# Side-chain changes in a minibinder against a Thomasclavelia protein

A loop tyrosine, offering both an aromatic ring and a hydroxyl group, marked the site examined on an endonuclease/exonuclease/phosphatase family protein from Thomasclavelia. All structures and binding effects described here were computed, not measured.

Target sequence: MNKQFKLIIKILLMIISGRYYYSILTNEYCYKFVDQKKIQNLKTNTLGIGTYNIKSLNYGKNDLKSFNKDIIDLKLDIICLQEVDKNSLRSGNFDMLKIMANSSGYCYYYFYPTMWILSGYYGLGILSKYSIIEVMAQRLPNSIIREPRILTRTKLYFNEQIINIYNTHLTYADNQYRIKQMDYVKKHVDFNSYSILAGDFNSFKMNNKFKMEGVKCINENKKYKTFCEFAAPDNIFYADFFELKNCGLKKSSFSDHDLLYGEFFLKG

Starting binder, 84 residues: MSYEIRTVTVLGHRVPVRIYHVSERQTIYEVPDNPKALQKEFQFDPERVRREYAKALGVDPSLTISGHDDDGELLVAARKRRRR

Modelled complex:
Amino acid sequence: MNKQFKLIIKILLMIISGRYYYSILTNEYCYKFVDQKKIQNLKTNTLGIGTYNIKSLNYGKNDLKSFNKDIIDLKLDIICLQEVDKNSLRSGNFDMLKIMANSSGYCYYYFYPTMWILSGYYGLGILSKYSIIEVMAQRLPNSIIREPRILTRTKLYFNEQIINIYNTHLTYADNQYRIKQMDYVKKHVDFNSYSILAGDFNSFKMNNKFKMEGVKCINENKKYKTFCEFAAPDNIFYADFFELKNCGLKKSSFSDHDLLYGEFFLKG
Amino acid sequence: MSYEIRTVTVLGHRVPVRIYHVSERQTIYEVPDNPKALQKEFQFDPERVRREYAKALGVDPSLTISGHDDDGELLVAARKRRRR
């Protein structure tokens, strides 16, 4: 069968399924929220941050109890999530992130769609104990036939500072595009501000291409094997305004990725 | 980590596979030199490639298989099985 013919058929199937159109819906945007509740005088300068590829709460089994068990003792302030469903048939047509936020005690959350799956959406998410003042998504370089990928930035108000929390989930299926996506991330994350970048980078072997010159990260030496006890695709990068006080891996009770976390002190 | 090598036939191609026994219930399969023809078929029909690798390795096709790597490496990961 002709390669060109196979590609045309695959593109038509993506259009019919609606996957192609939701790339447009998740392309670049920036929404600022009218400030309803600014702030608080917090007594701590410590910020707990995790990244967790949750595998749609086990392919739609809605395993909220296992998720809550995995995070309860970590007392994280912010959790960046990958592989999140919203109102999809496979996960029971629930707003998965909203239910997770309510059951885990997070007052603020935002869902970043990347693609449409049947009757619902799939994408990235963030849970936060602190108010969200801005959400932004940028489309990463990708081939037209691959799952759409985005870089997100959530601005939070913490201790009279605006903190930038970036989240991403790079492609696993094409190393050339994964490298281009990481290069895009390197150009568009502002580490001269109070910024933290968390995500699933899907980099098992090309560690040097997935480093950021002059930027610290938790999983630089692949110490935390967050994927199947074998590979370390998950990481958290942070600006020099943050001092890492503690970090670790919490073994997932339901996902093929474990939760990677850090406790950060905001320098004065 | 130590691994063993097992050569399997996938869609007519002989492919050396690295097998890592990570734990009692977790085995990882890694393909360092994935043939270009299989790389291209994975981009078109990843489910077929997943099934053919699973068949050749004698593993459950419902288990997850990692994506294709343009460096000639196809990472195949098996999920943990529940205890019987």

Each variant was made from, and compared with, the best design so far, called the template.

## Glu73Ser

The Glu73Ser variant was predicted to bind more strongly than the start and became the template. Ser73, in strand 5, only grazed target Lys205. The starting binder could not be placed reliably on the target, so contacts could not explain the gain.

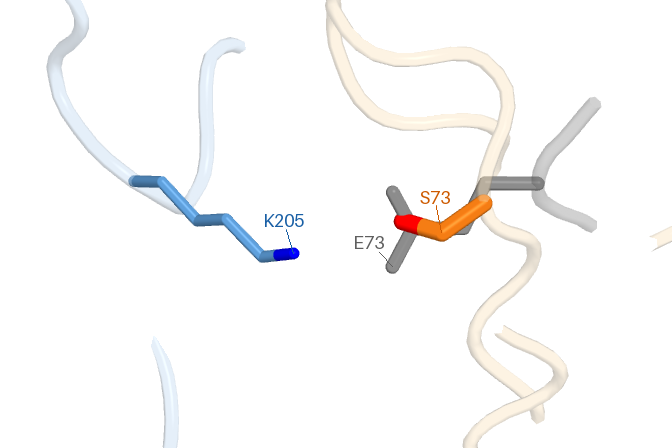
Glu73Ser beside target Lys205, with the old side chain gray, the new one orange and the target blue. In every panel, a dashed line is a polar contact in that particular model; some don't hold up in repeat predictions, and the text doesn't count them.

## Asp69Leu + Ser73Glu

Asp69Leu + Ser73Glu left predicted binding about the same and was not kept. In strand 4, leucine gave up the aspartate's hydrogen bonds to the backbone of target Phe204 and Lys205. Meanwhile, Glu73 replaced binder Asp71 as that lysine's salt-bridge partner. Losses and gains may have offset each other.

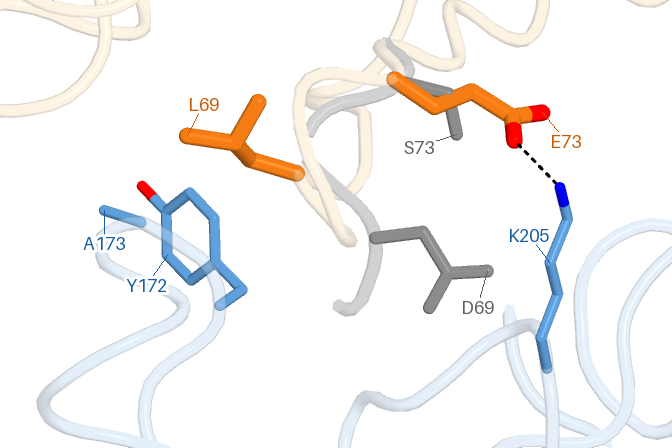
Asp69Leu + Ser73Glu, with the old binder laid onto the new pose, near target Tyr172, Ala173 and Lys205.

## Gln26Thr + Asp70Asn

With Gln26Thr + Asp70Asn, modelled association was favored over the template, and both changes were kept. Thr26, in strand 3, still lay against target Cys228 and added a hydrogen bond to Glu229. Loop residue Asn70 traded a salt bridge with target Arg178 for a hydrogen bond. This comparison alone could credit neither change.

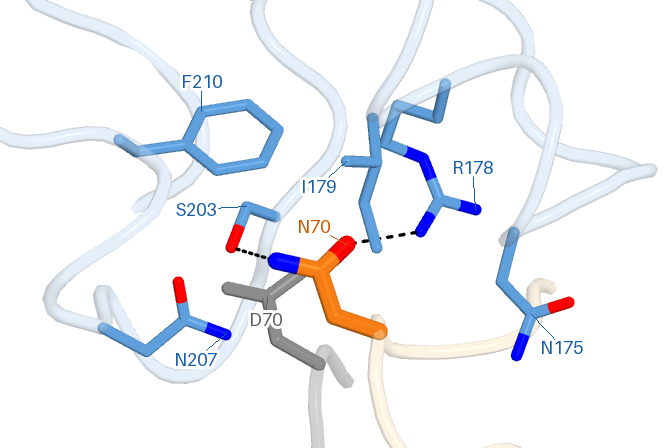
Asp70Asn among target Asn175, Arg178, Ser203, Asn207 and Phe210.

## Asn70Asp

The Asn70Asp interface was predicted to bind about as well as the template's, so Asn70 stayed. Aspartate restored the salt bridge to target Arg178, and both side chains hydrogen-bonded to target Ser203 and Asn207. Charge therefore seemed unimportant here, pointing to Thr26 as the source of the preceding gain.

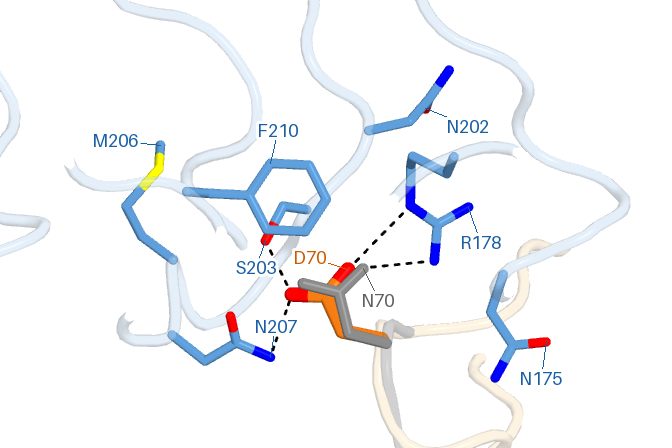
Asn70Asp among target Arg178, Ser203, Asn207 and Phe210.

## Gly67Asn + Arg82His

The computed verdict on Gly67Asn + Arg82His was an impaired binder, and the pair was dropped. In strand 4, Asn67 pressed against target Tyr172 and Phe204, which glycine had only brushed, and hydrogen-bonded to Asn202. Near the binder's tail, His82 shifted a hydrogen bond from the backbone of target Ser252 to Ser253. Binder Gln43 and Asn70 lost hydrogen bonds, but neither change could be blamed separately.

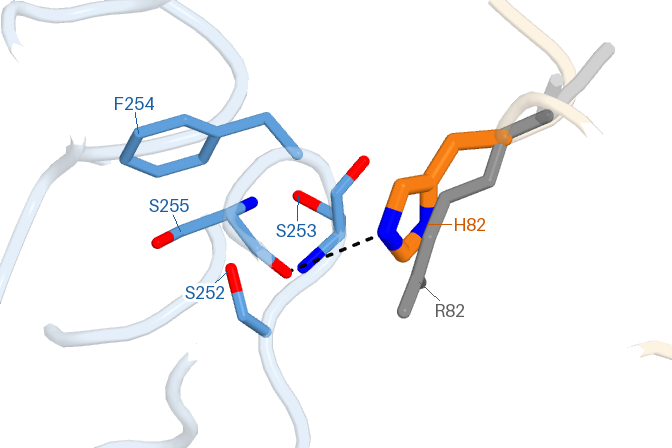
Arg82His beside target Ser252, Ser253, Phe254 and Ser255.

## Asp69Gln

The Asp69Gln complex was predicted to be far less tight, and the template stood. Glutamine still touched target Phe204 but lost the hydrogen bonds to the backbone of Phe204 and Lys205, while binder Thr26, Gln43 and Asn70 also lost hydrogen bonds. A short carboxylate suits backbone amide groups, and the longer glutamine probably fitted poorly. The missing bonds at position 69 were not the whole explanation, since Leu69 had been tolerated alongside Glu73.

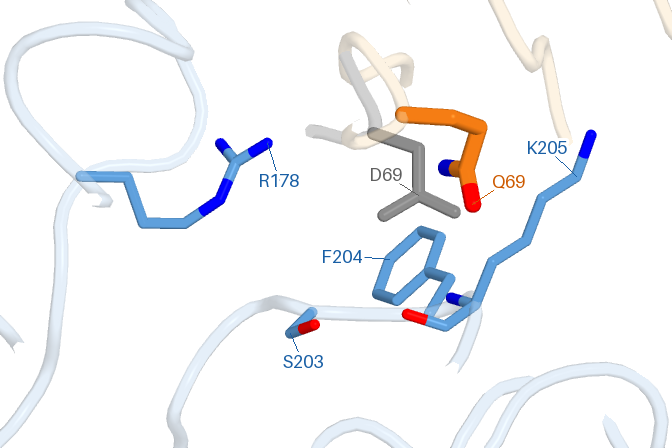
Asp69Gln near target Arg178, Ser203, Phe204 and Lys205.

## Pro46Ile + His68Val

The Pro46Ile + His68Val variant was expected to bind about as strongly as the template and was set aside. In helix 2, isoleucine rested on target Tyr172 and Ala173 as proline had. Val68, in strand 4, gained a backbone-to-backbone hydrogen bond with target Tyr172, perhaps balanced by hydrogen bonds lost elsewhere.

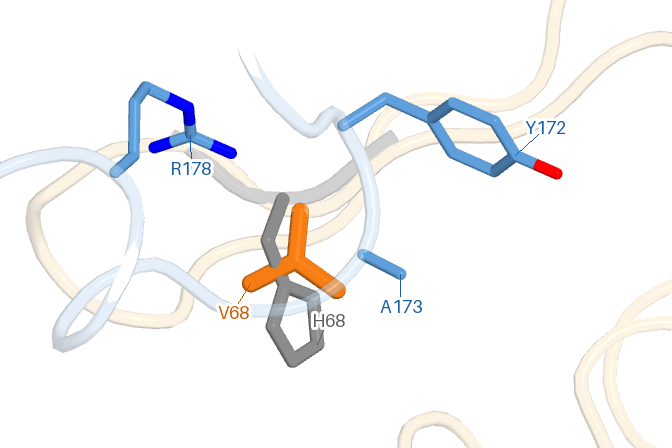
His68Val beside target Tyr172, Ala173 and Arg178.

## Ala77Ile

Ala77Ile greatly reduced predicted binding and was discarded. Alanine in strand 5 had sat against target Cys228, whereas isoleucine reached Tyr172 and Phe227. Binder Val22, Ser23 and Thr26 all lost contacts with target Glu229, suggesting that the branched side chain wedged the neighboring strands away.

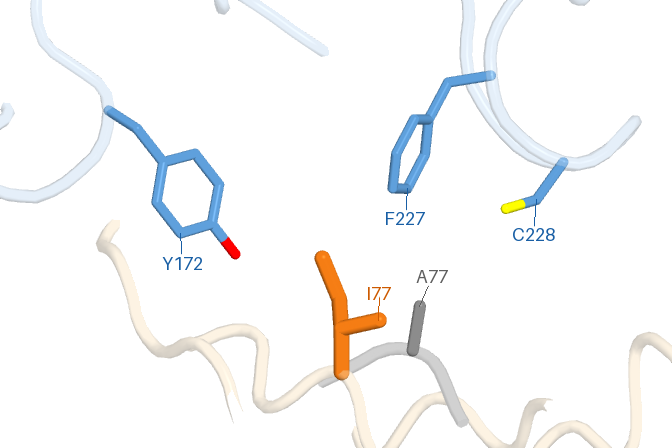
Ala77Ile among target Tyr172, Phe227 and Cys228.

## Val22Ala

For the binder carrying Val22Ala, modelled association was disfavored, so valine remained. From strand 2, valine had covered target Glu229 and Phe230, while alanine scarcely reached Glu229. Removing the methyl groups probably sacrificed useful nonpolar packing.

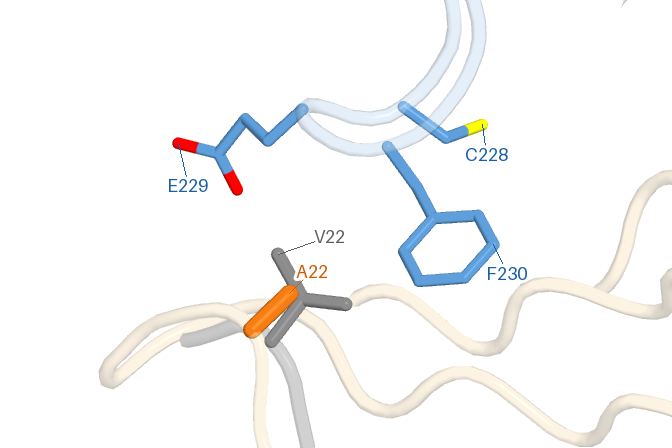
Val22Ala near target Cys228, Glu229 and Phe230.

## Thr26Tyr

The Thr26Tyr interface was predicted to bind better, and this variant became the template. Tyrosine stayed against target Cys228 but gave up the hydrogen bond to Glu229, so that bond appeared dispensable. The backbones of binder Glu24 and Arg25 now bonded to target Glu229, and Glu24 formed a salt bridge with target Lys251. This rearrangement may have outweighed the losses, which included binder Val22's packing against that glutamate.

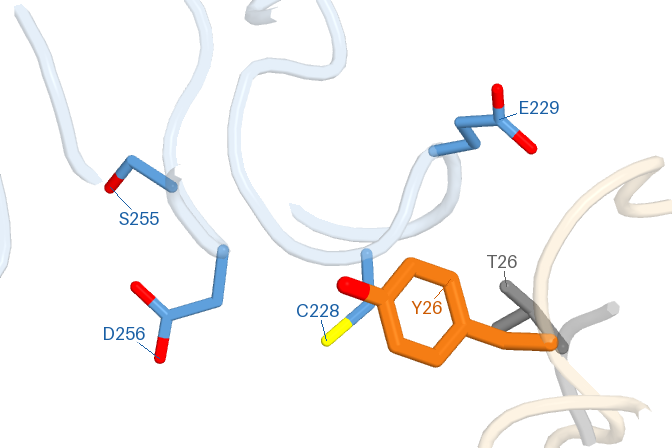
Thr26Tyr beside target Cys228, Glu229, Ser255 and Asp256.

## His68Ile

His68Ile was computed to give an improved binder and was carried forward. Histidine had hydrogen-bonded to the backbone of target Ala173. Isoleucine instead nestled against that alanine and retained the backbone hydrogen bond to target Arg178. A beta-branched, nonpolar residue plausibly suited both the strand and its neighbor. The smaller valine had brought no gain, though it was tested only with Pro46Ile.

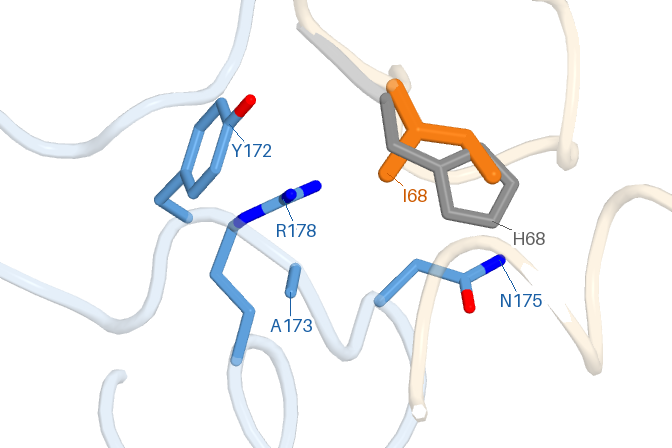
His68Ile among target Tyr172, Ala173, Asn175 and Arg178.

## Gly67Leu

The Gly67Leu complex was predicted to be less tight, so glycine was retained. Leucine contacted target Tyr172, Asn202, Phe204 and Phe227, where glycine had made only glancing contact. Added contact thus did not mean a better fit. As with Asn67, a side chain may have crowded the target's aromatic rings.

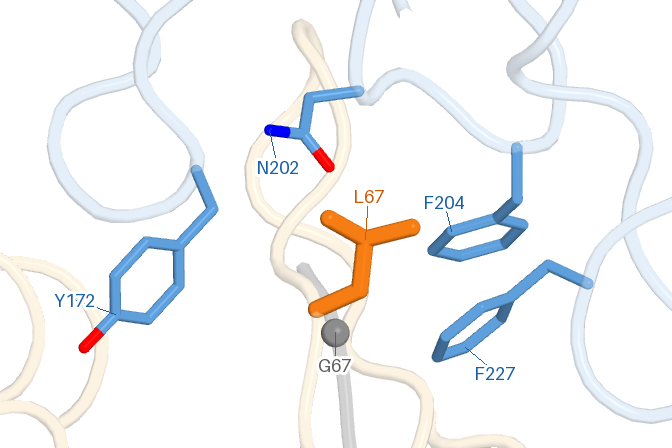
Gly67Leu among target Tyr172, Asn202, Phe204 and Phe227.

## Ile28Ala + Ile65Arg

The Ile28Ala + Ile65Arg variant was predicted to bind more strongly and became the template. Ala28, in strand 3, released target Cys228 but still touched Phe230. Arg65, in strand 4, preserved the packing against target Phe227 and Asp256 and added salt bridges to Glu83 and Asp256, despite the like charge of target Lys55 nearby. Binder Val22 also regained packing. Charge pairing was a plausible benefit, but the changes were not tested apart.

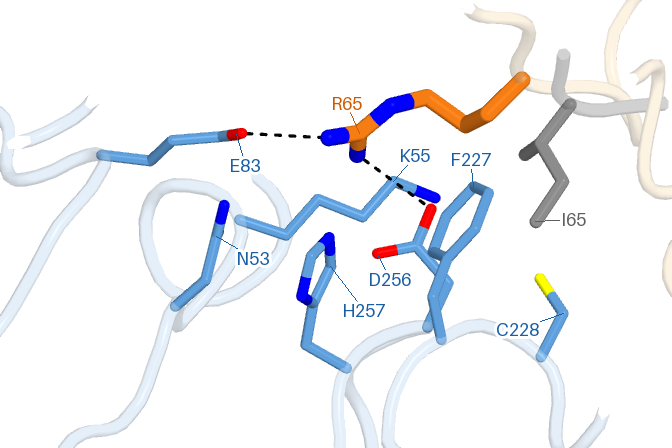
Ile65Arg among target Lys55, Glu83, Phe227 and Asp256.

## Ser66Leu

Ser66Leu reduced predicted binding and was not kept. Both residues at this strand 4 position merely skimmed target Tyr172, so the contacts did not explain the loss.

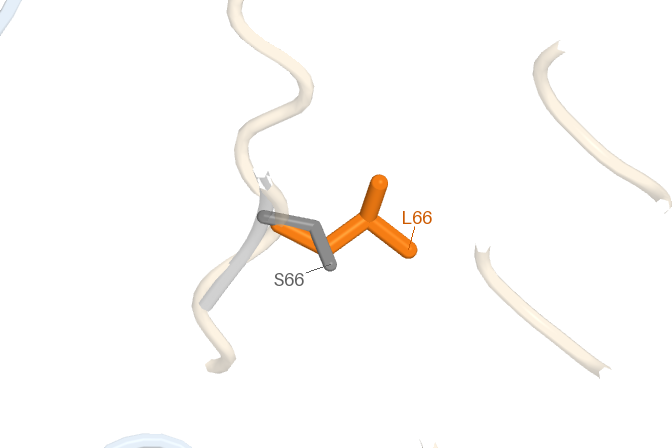
Ser66Leu, with no target residue close enough to be drawn.

## Glu73Ser + Asp70Asn + Gln26Tyr + His68Ile + Ile28Ala + Ile65Arg

The best design combined these changes, reaching Tyr26 by way of threonine. It ranked far above the start, and its interface was predicted with confidence.

Best sequence: MSYEIRTVTVLGHRVPVRIYHVSERYTAYEVPDNPKALQKEFQFDPERVRREYAKALGVDPSLTRSGIDNDGSLLVAARKRRRR

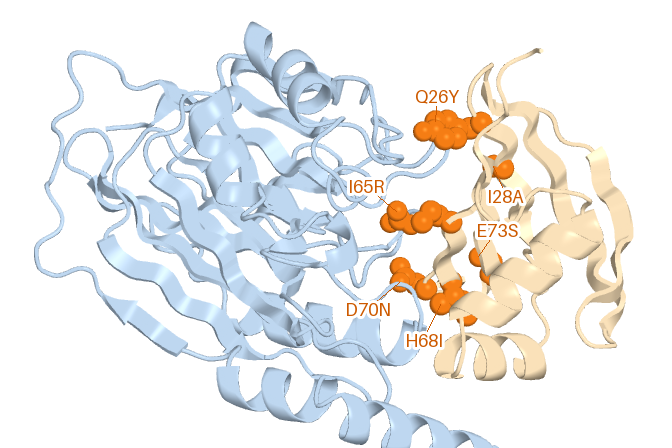
The whole complex, with the target pale blue, the binder pale orange and side chains that differ from the start as orange spheres.

## What the target wanted from a binder

The predictions favored a binder whose strand 4 lay close to target Tyr172 and Phe204, with glycine at 67, nonpolar isoleucine at 68 and aspartate at 69 bonding to the target backbone. Arginine at 65, facing target Glu83 and Asp256, was favored together with alanine at 28. Position 70 accepted either asparagine or aspartate, and binder Ser73 ultimately hydrogen-bonded to target Lys205.

Along the target loop from Phe227 to Phe230, the models preferred binder side chains matched to the available space: valine at 22, tyrosine at 26 and small alanine at 77. The changes to avoid were, above all, isoleucine at 77 and glutamine at 69, followed by added bulk at 67, leucine at 66 and trimming position 22 to alanine.